# Reshaping a nanobody against a CULT domain-containing protein

The target is a CULT domain-containing protein from Rhodospirillales.

Target sequence, possibly a single domain: MLKDAEDTFVEDEVIDEESNELYCAACGHLVTRTDWRIAVDGAHEHTFFNPAGILFRVLSFKEAPGVVTAGEATTEFSWFDGHAWLIAYCEGCGIHLGWRFEGERVFFGLVKPKLTMIKPS

Starting nanobody, numbered sequentially along the chain: QVQLQESGGGLVQAGESLRLSCAASGGIFSNFILGWFRQAPGKEREFVASILLSTGKTYAMDFVKGRFTISRDNSKNTLYLQMNSLKPEDTAVYYCAARPLTSGIRGEPAEDYWGQGTQVTVSS

This is the structural model for those sequences.
Amino acid sequence: MLKDAEDTFVEDEVIDEESNELYCAACGHLVTRTDWRIAVDGAHEHTFFNPAGILFRVLSFKEAPGVVTAGEATTEFSWFDGHAWLIAYCEGCGIHLGWRFEGERVFFGLVKPKLTMIKPS
Amino acid sequence: QVQLQESGGGLVQAGESLRLSCAASGGIFSNFILGWFRQAPGKEREFVASILLSTGKTYAMDFVKGRFTISRDNSKNTLYLQMNSLKPEDTAVYYCAARPLTSGIRGEPAEDYWGQGTQVTVSS
Repeated sequence: MLKDAEDTFVEDEVIDEESNELYCAACGHLVTRTDWRIAVDGAHEHTFFNPAGILFRVLSFKEAPGVVTAGEATTEFSWFDGHAWLIAYCEGCGIHLGWRFEGERVFFGLVKPKLTMIKPS
Repeated sequence: QVQLQESGGGLVQAGESLRLSCAASGGIFSNFILGWFRQAPGKEREFVASILLSTGKTYAMDFVKGRFTISRDNSKNTLYLQMNSLKPEDTAVYYCAARPLTSGIRGEPAEDYWGQGTQVTVSS
């Protein structure tokens, strides 16, 4: 699970609040935070394929203020039953970061390798 | 179709200023993000600065913060990069980009539009 991977950078010492921040790996824009992780369908991390057969490692978050979405949500090919989705882009540089899911609740599925705990310089 | 053409590059001395322009033709809409990227010899293309058209919010990388300013002129459909206090490490080909932020089919993003680039060379 992604939670365990991120524990290697965070200790019980309150040294760095910025260690909870997750940035766009391409441009360093602040996207979300590790303390906003949630589990959906029993897990924080899921591996999915889109209809084109592209594999995504998707992390779920309750909030992702560093993304931008446009258009209307659709239920077609949704990975989460009862949820429509919109493509979510980095608000800084505009790369595809994941999806906003809308249903019983709103949450964000973000592509793991497109996030970093270390802000690019 | 969106077409982008950069201009304003050239050879300058360290500490001088340049203004890059990107003339856009075609449909640029409020659901786009416009930006500048650069590529130095032997390096990967890197993000420099952007403007989100839906809000007018700008973003720039720390390495140009305070020196470069992105802006646009809606009446001329032109994106600008004002580059002040230039340094030799700013030497690169600068590219204008337009990225539609639409929902693509089957979870795929729409294609980006790119200019051909303009050379900026900063000598010491």

All structures here are predicted, and the effect of each replacement is inferred from computation rather than measured.

## Around the target's cysteine loops

What does L101V do in the nanobody's third binding loop, CDR3?

Result: Predicted affinity is essentially unchanged, so the starting design remains the incumbent, the best so far. Leucine rests against target Y89 and G94. The shorter valine keeps Y89 but trades G94 for target V68 and T69, while binder I33 shifts from target C93 and G94 to E91. The gains and losses appear to balance.

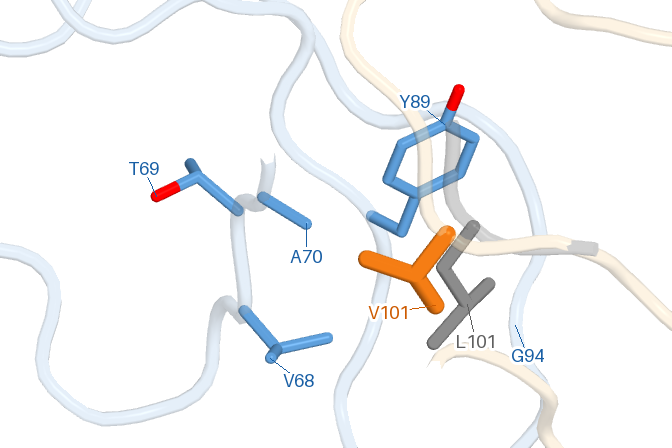
L101V near target V68, T69, A70, Y89 and G94, with the old side chain gray, the new one orange and target residues blue. Dashes in these pictures mark polar contacts in a single prediction; the description keeps to bonds found in a majority of the models.

How does I33P+G107W, spanning CDR1 and CDR3, fare?

Result: Predicted affinity decreases sharply, and the binder cannot be placed reliably. In the incumbent, I33 contacts target C93 and G94, while G107 grazes target W85, I87, H96 and W99. Proline restricts the backbone and tryptophan needs far more room than glycine, so either could be responsible.

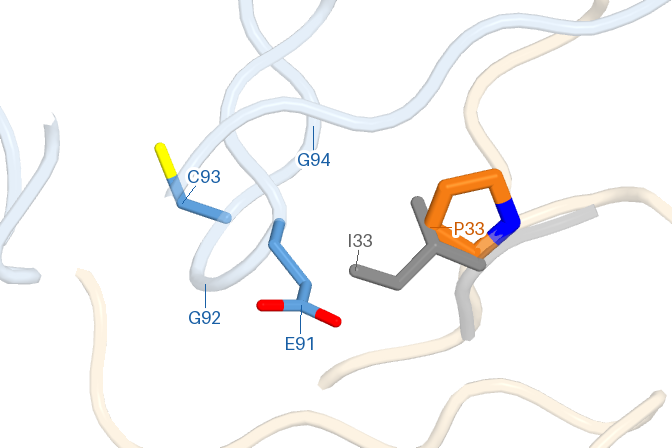
I33P overlaid on the earlier pose, with target E91, G92, C93 and G94.

What about Y59F+R99G, in CDR2 and CDR3?

Result: There is a large decrease in predicted affinity, with no dependable model of the complex. Binder Y59 normally hydrogen-bonds to the backbone of target C27, G28 and H29, and binder R99 to that of target C93. Phenylalanine lacks the hydroxyl and glycine the whole side chain, but this design cannot separate the two losses.

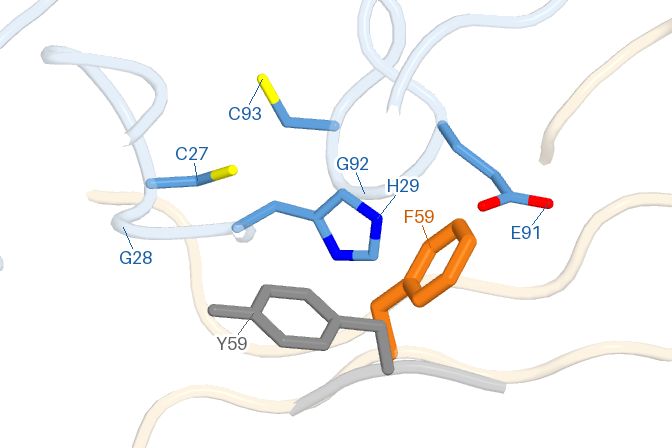
Y59F overlaid on the earlier pose, with target C27, G28, H29, E91, G92 and C93.

Does I33L in CDR1 make a difference?

Result: Predicted affinity increases, and this design becomes the incumbent. Isoleucine touches target C93 and G94, whereas leucine touches only C93, so the contacts do not explain the gain. Moving the side chain's branch away from the backbone may allow an easier fit.

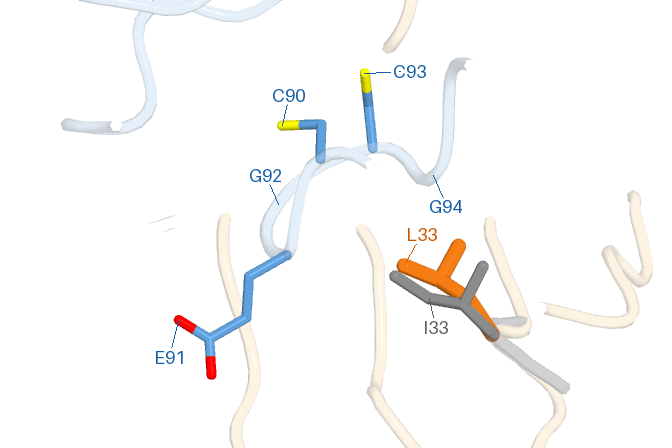
I33L beside target C90, E91, G92, C93 and G94.

## CDR3 and the target strand

With L33 in place, what follows from R106V+P109Y?

Result: The pair greatly decreases predicted affinity. Binder R106 lies against target F77 in the incumbent, but valine only brushes target N50. Binder P109 sits against the rings of target Y89 and H96, whereas tyrosine finds no lasting partner. Either loss could matter, and a new contact between binder K57 and target E91 does not make up for them.

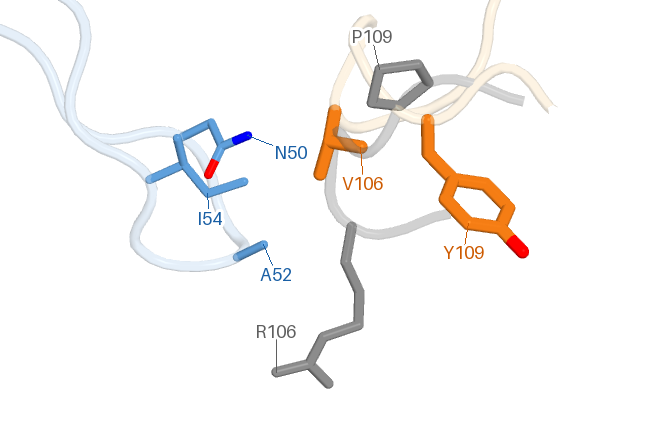
R106V+P109Y, with the old binder overlaid on the new pose, near target N50, A52 and I54.

How does the interface respond to R99K+T102V?

Result: An increase in predicted affinity makes this the incumbent, carrying both replacements forward with I33L. Lysine gives up arginine's hydrogen bond to target C93 but lies against C93 and G94. Valine keeps the bond from its own backbone to target Y89 and adds a nonpolar contact with target A70. Binder P109 also reaches target I87, although binder S103 loses its hydrogen bond there. Better packing is a plausible explanation, but neither replacement can be credited alone.

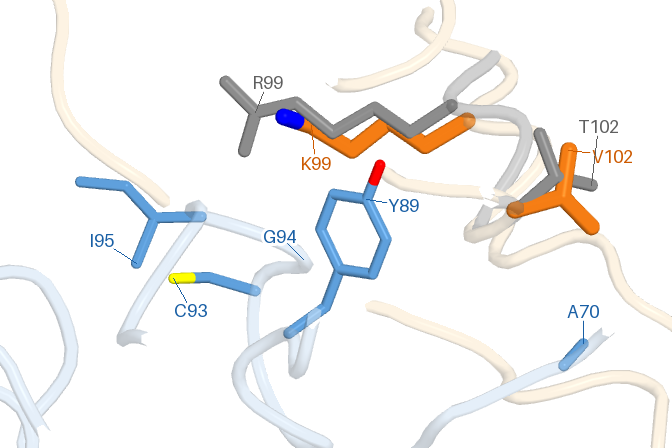
R99K+T102V with target A70, Y89, C93, G94 and I95.

What happens with P109V?

Result: Predicted affinity decreases, so proline stays. Valine meets the same target residues, I87, Y89 and H96, but its neighbors change. Binder K99 loses target C93, binder L101 loses target G94, and the backbone of binder A110 no longer bonds to target Y89. Despite a new bond from binder S103 to target A70, the pattern suggests that proline's rigid ring helps shape the loop.

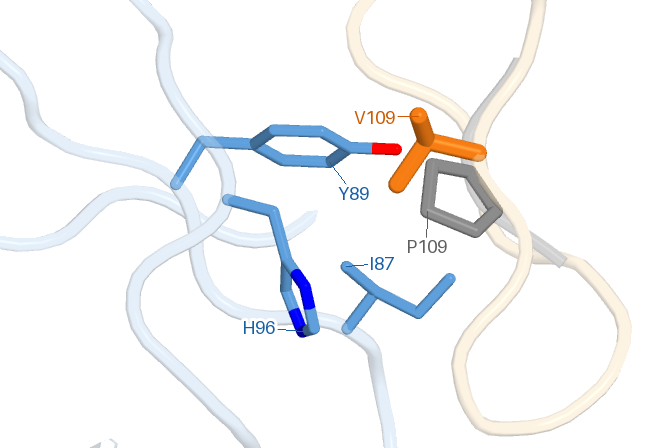
P109V beside target I87, Y89 and H96.

Where does S103P+G107Q take the design?

Result: Predicted affinity decreases steeply, and no trustworthy binding arrangement emerges. The incumbent's S103 leans on target I87, and its G107 skims target W85 and I87. Adding proline and removing glycine both limit the shapes a loop can adopt, which may disturb CDR3.

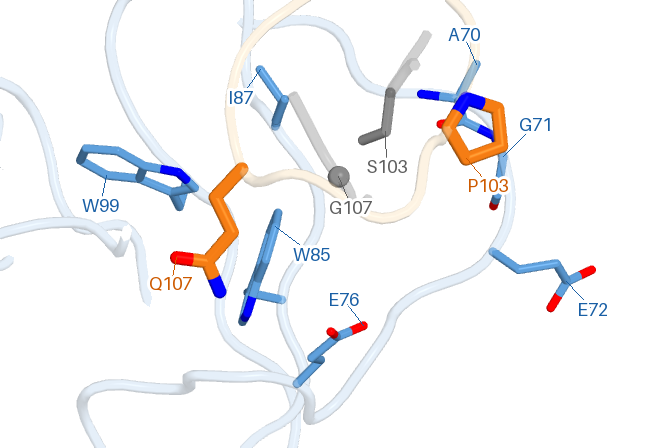
S103P+G107Q overlaid on the earlier pose, with target A70, G71, E72, E76, W85, I87 and W99.

And what does L101F+S103P do?

Result: This combination decreases predicted affinity and is set aside. Phenylalanine retains leucine's contacts with target Y89 and G94 and adds V68. Proline meets target G71 where serine meets I87. Leaving that strand residue may be the cost, though this design alone cannot show it.

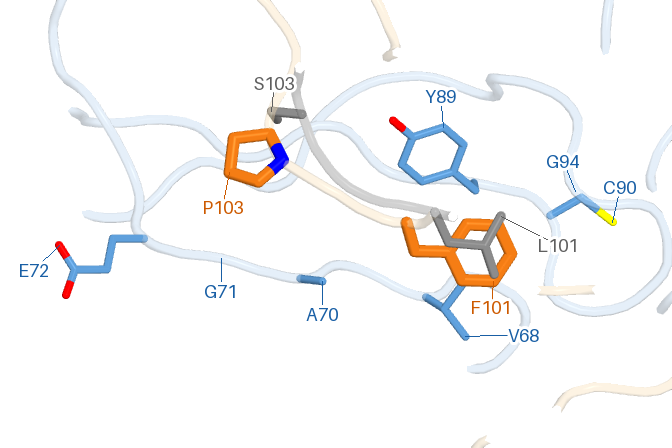
L101F+S103P with target V68, A70, G71, E72, Y89, C90 and G94.

What is the effect of S103P by itself?

Result: Predicted affinity shows a large decrease. Proline makes only glancing contact with target A70, I87 and Y89, and binder L101 loses target G94. New contacts elsewhere, including a salt bridge from binder K57 to target E91, do not compensate. Proline seems poorly suited here, and the milder decrease in the previous design suggests that L101F partly offsets it.

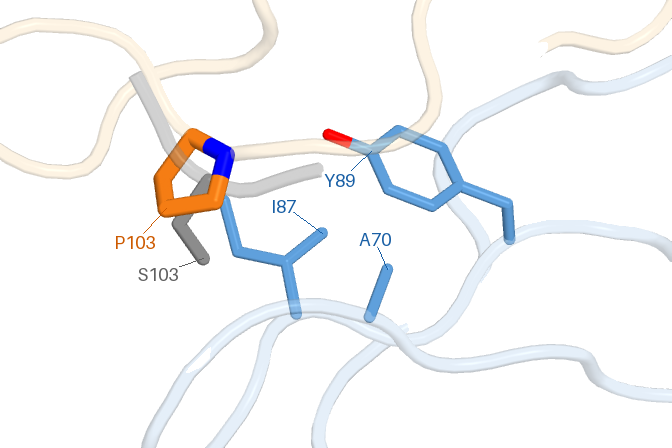
S103P near target A70, I87 and Y89.

How does L101W compare with the incumbent?

Result: It decreases predicted affinity substantially, leaving the binder's position uncertain. Leucine fits against target Y89 and G94. Since valine is tolerated and phenylalanine can keep both contacts, tryptophan's double ring may exceed the available space.

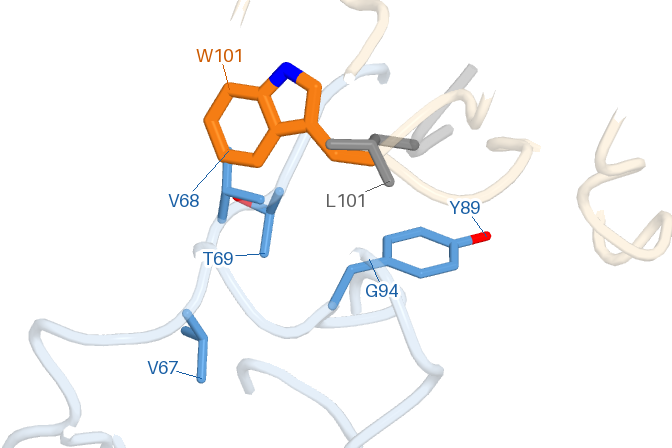
L101W overlaid on the earlier pose, with target V67, V68, T69, Y89 and G94.

Farther along CDR3, what does A110L change?

Result: Predicted affinity holds about level, and the incumbent keeps alanine. The backbone hydrogen bond to target Y89 gives way to a faint contact. Meanwhile, binder L101 reaches target V68, and binder S103 bonds to the backbone of target A70 and I87, which may balance the loss.

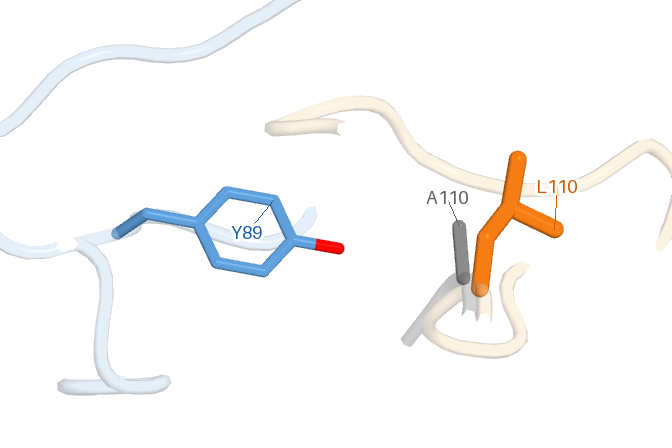
A110L beside target Y89.

What comes of S103G+G107R?

Result: Predicted affinity decreases, and neither replacement is kept. Glycine lacks the side chain that serine sets against target I87, while arginine finds no consistent partner. Binder L101 and P109 lose target G94 and I87 respectively, and binder A110 loses its bond to target Y89. Moving the flexible glycine to a different position may unsettle the whole loop.

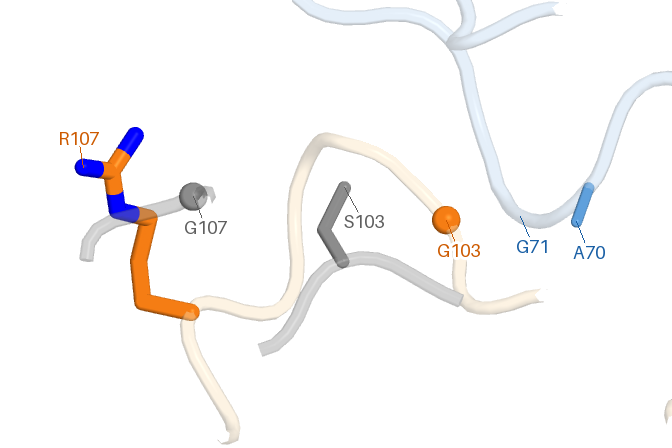
S103G+G107R, with the old binder overlaid on the new pose, near target A70 and G71.

## Across CDR2 and CDR3

What happens when S50Y+P109L alters both loops?

Result: A steep decrease in predicted affinity follows, with no reliable placement of the binder. The incumbent's small S50 hydrogen-bonds to the backbone of target G92, and tyrosine may be too long to do so. Leucine removes the proline ring that meets target I87, Y89 and H96. Either change, or both, could account for the outcome.

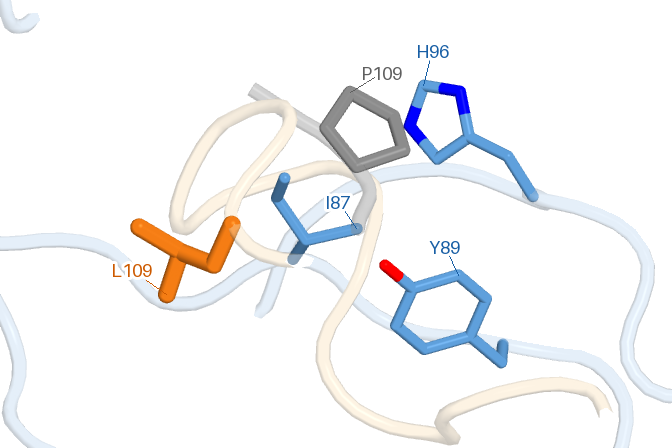
P109L overlaid on the earlier pose, with target I87, Y89 and H96.

Does T55S in CDR2 matter?

Result: Predicted affinity stays about the same, and the incumbent stands. Neither side chain makes sustained contact with the target, which probably explains why removing a methyl group does so little.

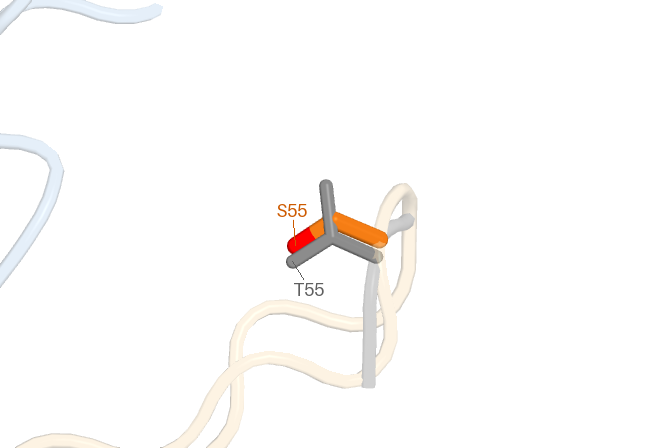
T55S, with no target residue near enough to draw.

Back in CDR3, how does L101M fare?

Result: There is no appreciable change in predicted affinity, so leucine remains. Flexible, nonpolar methionine preserves the contacts with target Y89 and G94 and adds V68, while binder K99 loses target C93. It looks like an even trade.

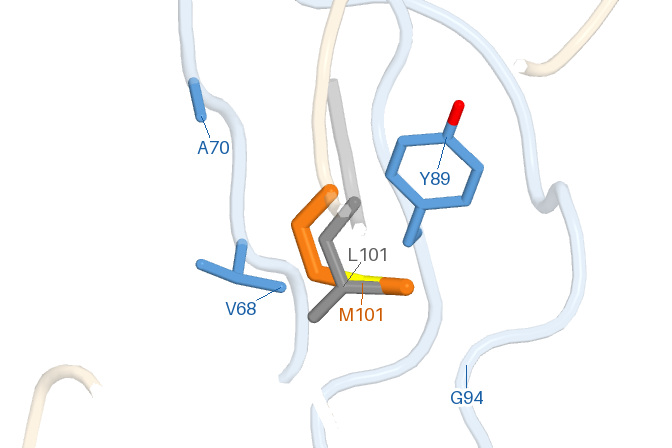
L101M with target V68, A70, Y89 and G94.

## The whole interface

The best design overall carries I33L+R99K+T102V, and its predicted affinity is higher than that of the starting nanobody.

Final sequence: QVQLQESGGGLVQAGESLRLSCAASGGIFSNFLLGWFRQAPGKEREFVASILLSTGKTYAMDFVKGRFTISRDNSKNTLYLQMNSLKPEDTAVYYCAAKPLVSGIRGEPAEDYWGQGTQVTVSS

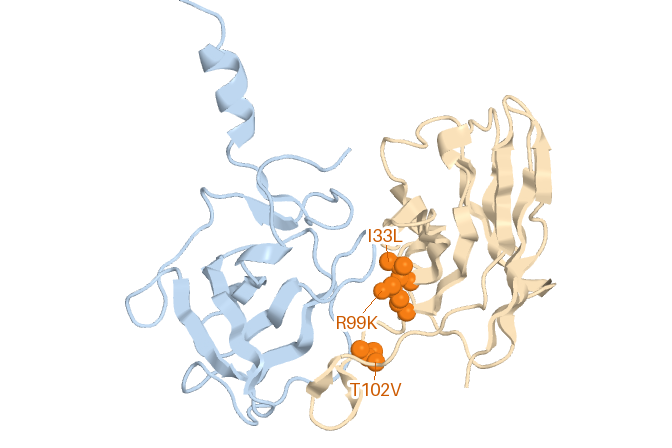
The final complex, with the target pale blue, the binder pale orange and side chains that differ from the start as orange spheres.

The predictions favor a binder that covers the target's cysteine loops with nonpolar side chains and hydrogen-bonds to their backbone. Binder L33 and framework residues F47 and M61 supply the packing around target C27 and C93, while binder S50 and Y59 supply hydroxyl groups. Of these positions, only 33 is tested alone, and leucine is preferred to isoleucine.

In CDR3, the predictions favor K99 and V102 together, a medium-sized nonpolar residue at 101, serine at 103 and proline at 109. These cover target A70, I87, Y89, C93, G94 and H96. They argue against tryptophan at binder position 101, proline at 103 and replacing P109. Glycine at 107 is also the safer choice, though that evidence comes only from paired replacements.